# Editing a nanobody against an actinomycete pyridoxamine 5'-phosphate oxidase domain protein

The starting design is a 121-residue nanobody that sits across the strands and adjoining loops of its target, a pyridoxamine 5'-phosphate oxidase N-terminal domain-containing protein from Actinomycetes.

Target sequence: MTATLSTIGVDGLPQVTAVAFHYDEADGVFRISLNDSRQKARNLRRTPLATLFIIDPENRFRTLEVRAGVEVEPDADFSFAAEAGAKYGHDFHDHDLPGQTRSKVTFHPRRIVATDVTPH

Starting nanobody: EVQLVESGGGVVQPGGSLRLSCAASGFTSVLSRDSWVRQAPGKGPEWVSWIIEFFGDIFYADSVKGRFTISRDNSKNTLYLQMNSLRPEDTALYYCARDSLLADGSRERYSSQGTLVTVSS

All structures and binding effects here are computed, not measured. Numbering runs sequentially along each chain and follows no antibody scheme.

In the binder's second hypervariable loop (CDR2), F54 lies against target I54 to D56 and R62 to L64, while F55 meets target M1, F21, Y23, F30, I54 and L64. Binder L31, I52 and L101 gather around target Y23, and binder V30 rests on target I112 and A114. Salt bridges join binder R33 to target E25 and binder E53 to target R62. In CDR3, A103 makes a main-chain hydrogen bond with target I112, and R107 bonds to the backbone of target A26.

Each trial edits the best design so far, called the baseline.

## Trial 1: D104T

D104T scores above the starting design and becomes the baseline. Aspartate and threonine both only graze target P109 and R110. Elsewhere, binder F55 leaves target L64 and binder E53 approaches the like-charged target D56. None of this readily explains the gain.

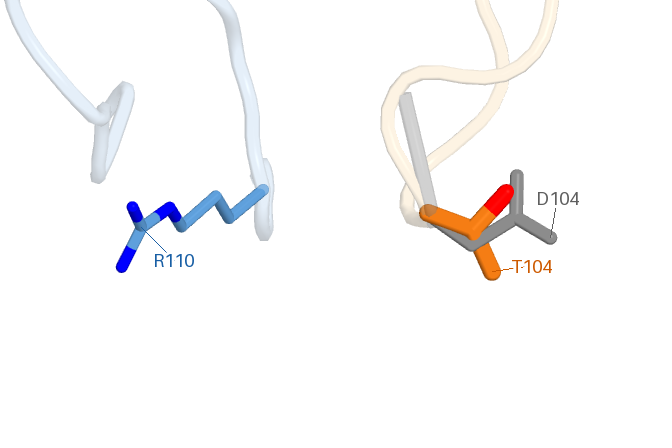
D104T beside target R110, with the old side chain gray, the new one orange and the target's residues blue. In every panel, a dashed line is a polar contact in that particular model; some don't hold up in repeat predictions, and the text doesn't count them.

## Trial 2: L31T/F54L/G105R

L31T/F54L/G105R brings a large predicted loss and is dropped. The variant cannot be placed reliably on the target. In the baseline, binder L31 touches target Y23, binder F54 covers the patch around target I54 and L64, and binder G105 skims target P109. Lost hydrophobic packing or added bulk could be responsible, but the edits cannot be separated here.

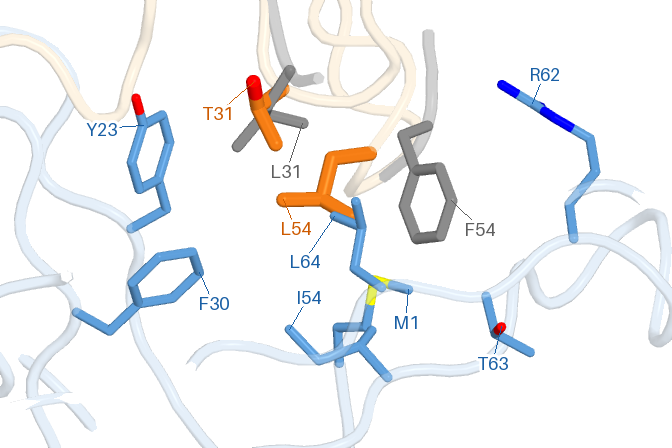
F54L and L31T overlaid on the baseline pose, near target Y23, I54, R62 and L64.

## Trial 3: L31N

On its own, L31N scores far below the baseline. The leucine lies against target Y23, and with asparagine no dependable pose emerges. The side chains are similar in size, so the likely problem is a polar amide where the aromatic ring favors hydrocarbon. That would also fit the earlier threonine.

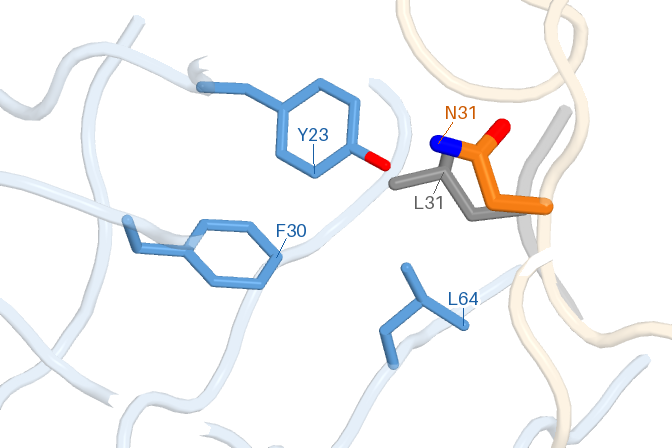
L31N with target Y23, F30 and L64.

## Trial 4: G105R

Predicted binding is greatly reduced by G105R alone. Glycine makes only glancing contact with target P109, and the arginine variant has no convincing placement. CDR3 may need glycine's backbone freedom or small size here. This edit could account for trial 2 by itself, leaving the effect of F54L unknown.

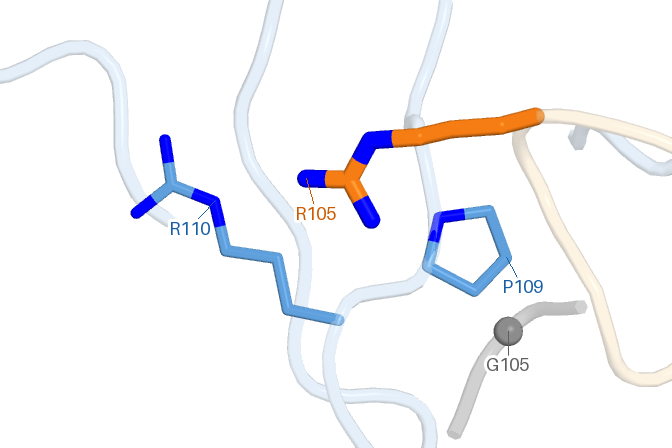
G105R superposed on the baseline pose, beside target P109 and R110.

## Trial 5: V30L/F54M/R107Q

V30L/F54M/R107Q is a large predicted loss. It alters binder V30 on target I112 and A114, the broadly packed ring of binder F54, and binder R107, which bonds to the backbone of target A26 and D27. The resulting pose is too uncertain to read, and any of these edits could be at fault.

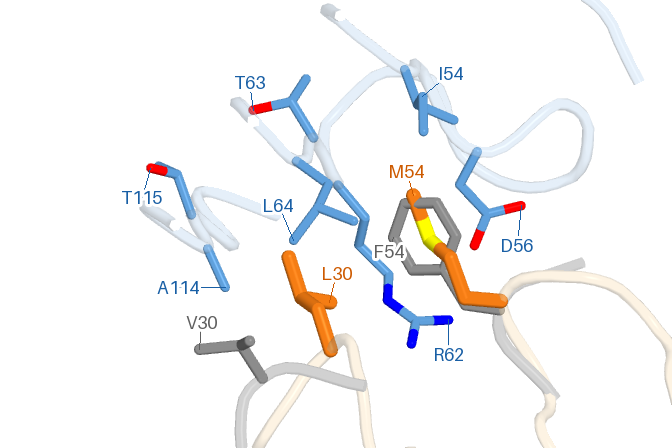
F54M and V30L among target I54, R62, L64 and A114.

## Trial 6: G56K

G56K improves predicted binding and is carried forward. Glycine has no lasting target contact, whereas lysine forms a salt bridge with target D56 and lies along target P57 and E58. Pairing with this acidic loop probably outweighs the proximity of the positive target R62. Binder D99 also moves off target E25, which may ease some repulsion.

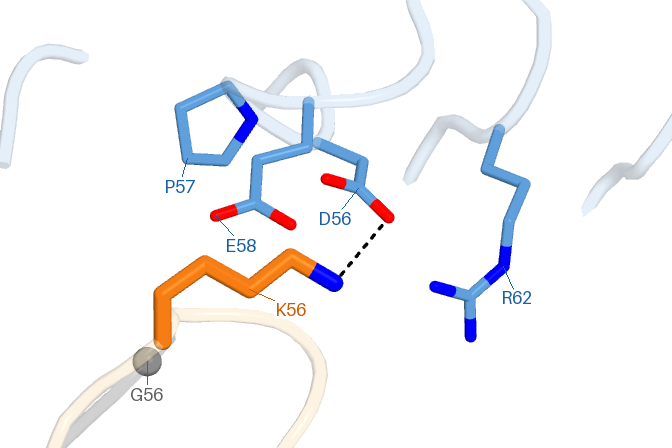
G56K with target D56, P57, E58 and R62.

## Trial 7: A103D

With A103D, the design scores far below the new baseline. Alanine's main-chain hydrogen bond to target I112 disappears, and aspartate finds no stable partner. Packing shifts elsewhere too, with binder V30 trading target I112 for D116 and binder L31 leaving target Y23. A carboxylate may be hard to accommodate so close to this strand.

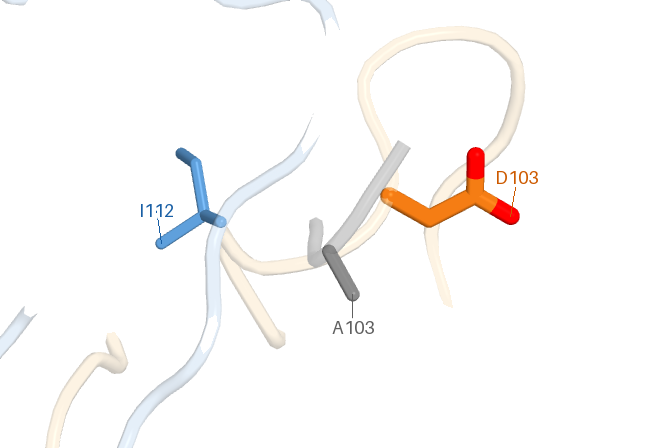
A103D next to target I112.

## Trial 8: R107H

R107H sharply reduces predicted binding. Arginine runs along target A26, D27 and G28 and bonds to the A26 backbone, while histidine leaves the complex without a trustworthy pose. Being shorter and mostly neutral, it probably lacks the reach and charge that suit this acidic turn.

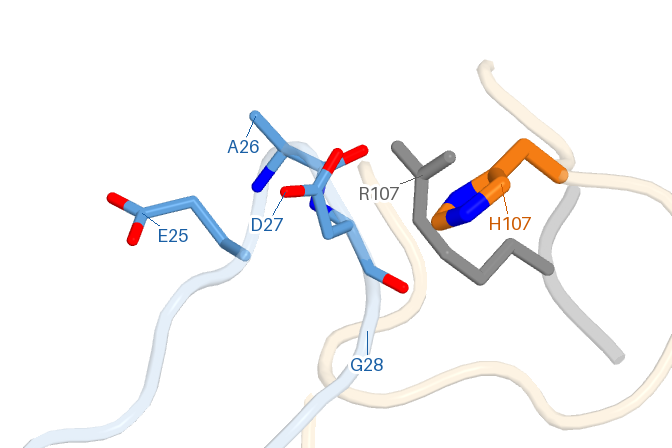
R107H overlaid on the baseline pose, with target E25, A26, D27 and G28.

## Trial 9: F55L/L102N/R107K

F55L/L102N/R107K gives a predicted gain, and all three edits enter the baseline. Binder L55 keeps phenylalanine's contacts with target M1, F21 and Y23 but gives up target I54. Binder N102, like the leucine before it, only brushes target I112. Binder K107 moves the hydrogen bond from the backbone of target A26 to that of E25, adds a salt bridge with E25 and still touches target G28.

Meanwhile, binder K56 gains a salt bridge with target E58 and binder I52 settles on target Y23, although binder D99 again nears target E25. The new charge pairs are a plausible source of the gain, but no single edit can be credited.

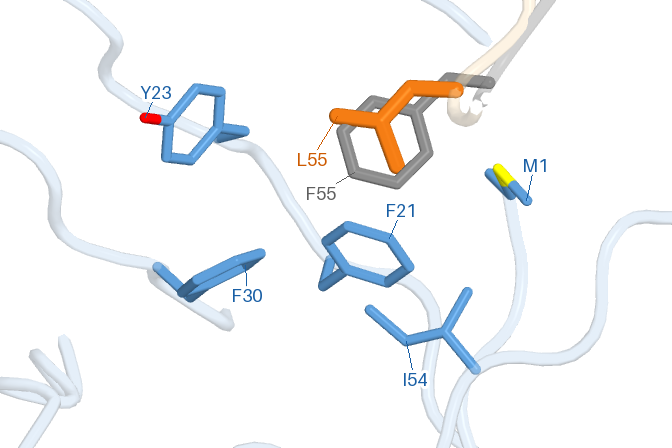
F55L among target M1, F21, Y23, F30 and I54.

## Trial 10: G105M

A large predicted loss follows from G105M. Methionine touches target P109 through I112, much more than glycine does. However, binder A103 loses its main-chain bond to target I112, binder L101 leaves target Y23, and binder K107 leaves target G28. Together with G105R, this suggests that a long side chain here pushes CDR3 out of its seat.

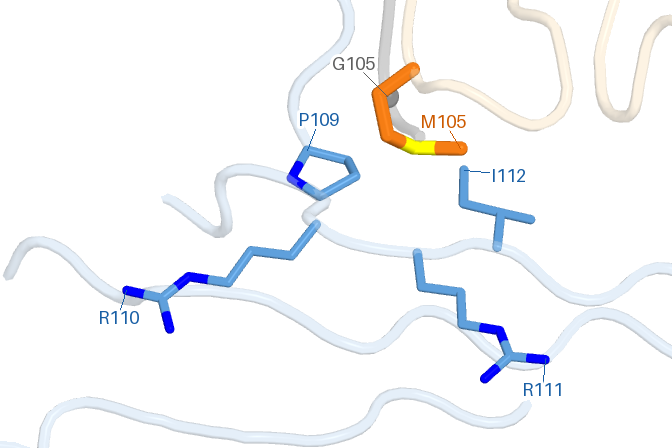
G105M along target P109, R110, R111 and I112.

## Trial 11: I52M/L55F/K107D

I52M/L55F/K107D scores far below the baseline and yields no reliable pose. Beforehand, binder I52 and L55 both touch target Y23, and binder K107 pairs with target E25. Earlier baselines accommodate F55, so suspicion falls more on the aspartate, which would face an acidic partner, though I52M may contribute.

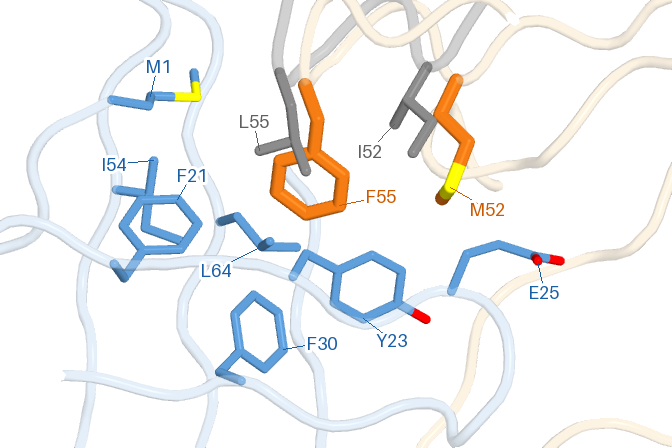
L55F and I52M with target M1, F21, Y23 and E25.

## Trial 12: L55N

Predicted binding is much reduced with L55N. Leucine contacts target M1, F21 and Y23, whereas asparagine keeps only Y23 and hydrogen-bonds to its backbone. The binder also shifts, its V30 moving from target I112 to L64 and its I52 leaving target Y23. The new bond apparently cannot replace the hydrophobic cover that leucine or phenylalanine provides.

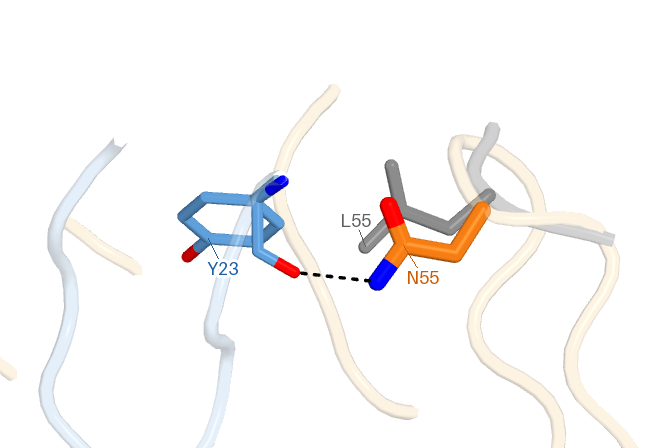
L55N beside target Y23, with the baseline binder overlaid on the variant's pose.

## Trial 13: A103S

A103S leaves predicted binding essentially unchanged, so alanine stays. Serine preserves the main-chain hydrogen bond with target I112. Set against A103D, this suggests that the position accepts a small, uncharged side chain that lets the backbones meet.

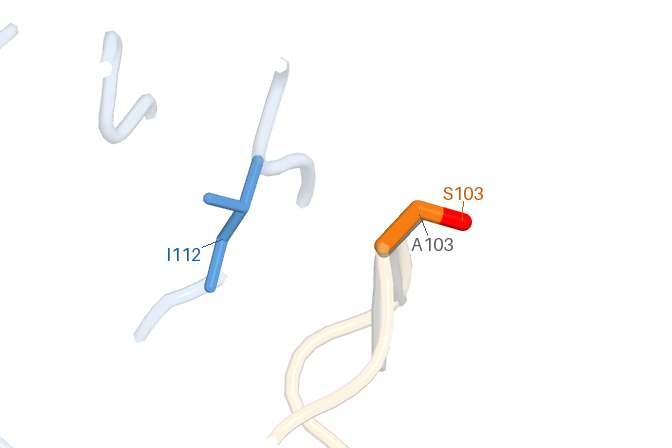
A103S next to target I112.

## Trial 14: D57E

D57E scores about level with the baseline and is not kept. Aspartate hardly reaches target K87, while the longer glutamate forms a salt bridge with it. The cost of desolvating and ordering these flexible side chains may cancel the attraction.

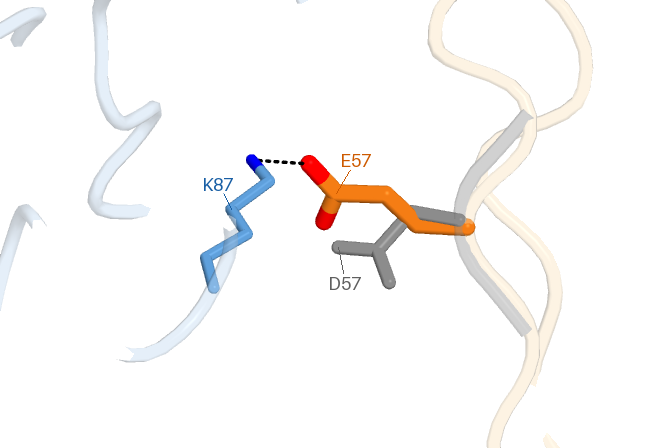
D57E with target K87.

## Trial 15: N102W

N102W produces a large predicted loss. Asparagine is only marginally in contact with target I112, yet the tryptophan variant cannot be positioned with confidence. Since leucine and asparagine both fit here, the bulky indole may crowd the interface or distort CDR3.

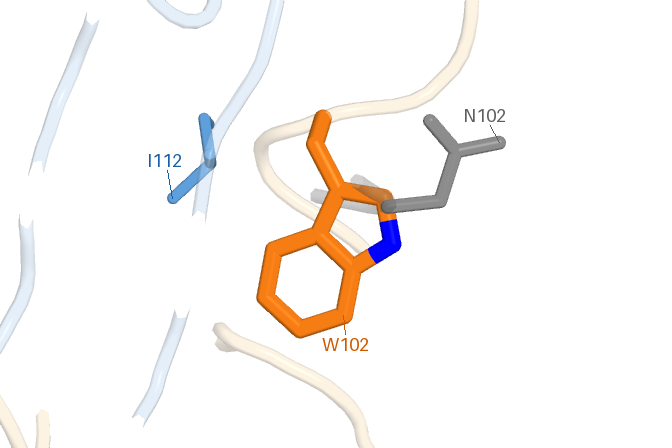
N102W superposed on the baseline pose, near target I112.

## Trial 16: R33Q/L101Y/N102D

Together, R33Q/L101Y/N102D score far below the baseline. Binder Q33 still touches target E25 but loses arginine's salt bridge. Binder Y101 keeps leucine's contacts with target Y23 and I112, adding a hydrogen bond to Y23 and contact with target G28, while binder position 102 remains peripheral. Elsewhere, binder L31 leaves target Y23, and binder D57 replaces D99 near target E25. A more negative binder may suit this acidic region poorly, but no edit is isolated.

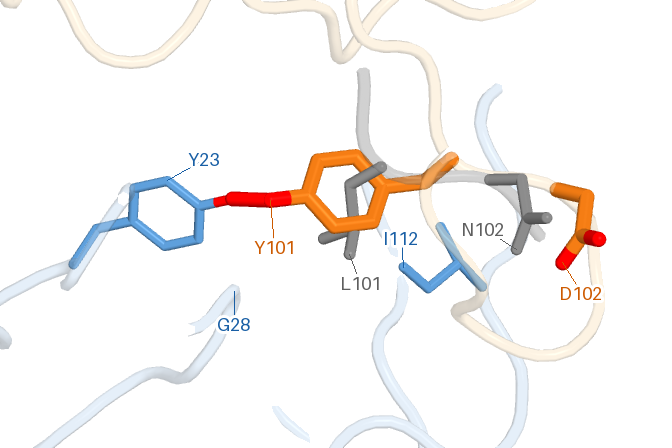
L101Y and N102D with target Y23, G28 and I112.

## Trial 17: E53W

E53W reduces predicted binding, and the baseline stands. Glutamate forms a salt bridge with target R62 despite lying near target D56. Tryptophan removes that like-charge contact and leans on R62, but this packing seems to be worth less than the charge pair.

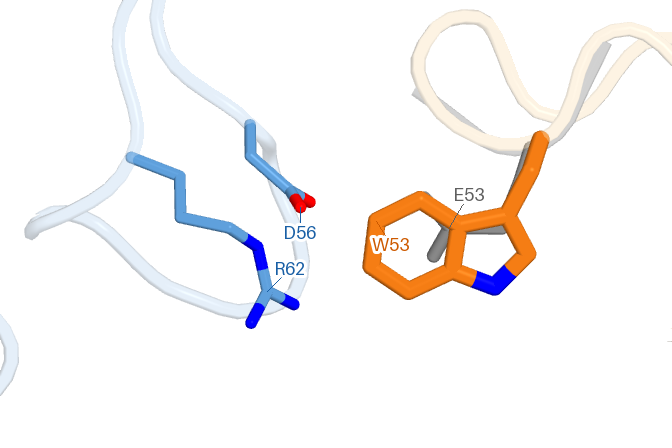
E53W with target D56 and R62.

## The final design and what this target favors

The best design is the one from trial 9, carrying F55L/G56K/L102N/D104T/R107K. It scores far above the start, and its interface is predicted with moderate confidence.

Final nanobody: EVQLVESGGGVVQPGGSLRLSCAASGFTSVLSRDSWVRQAPGKGPEWVSWIIEFLKDIFYADSVKGRFTISRDNSKNTLYLQMNSLRPEDTALYYCARDSLNATGSKERYSSQGTLVTVSS

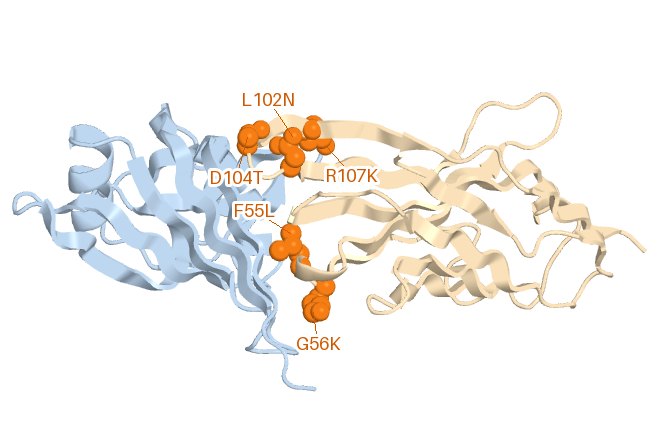
The final complex, with the target pale blue, the binder pale orange and side chains that differ from the start as orange spheres.

The predictions favor a hydrophobic center, with binder L31, I52, L55 and L101 around target Y23, binder V30 on target I112 and A114, and binder F54 over target I54 and R62 to L64. The evidence is clearest at binder positions 31 and 55, where asparagine alone is very costly. The others change only in combinations, so their exact preferences remain open.

Around that center, the predictions favor complementary charges: binder K56 against target D56 and E58, binder E53 against target R62, and long basic side chains at binder positions 33 and 107 near target E25. An extra salt bridge does not always help, as the one to target K87 shows.

In CDR3, they favor a small, neutral residue at 103 that preserves the backbone bond to target I112, threonine over aspartate at 104, and glycine at 105. The binder substitutions to avoid are polar residues in the hydrophobic center, aspartate at 103, histidine at 107, tryptophan at 53 or 102, and long side chains at 105, even when they add contacts of their own.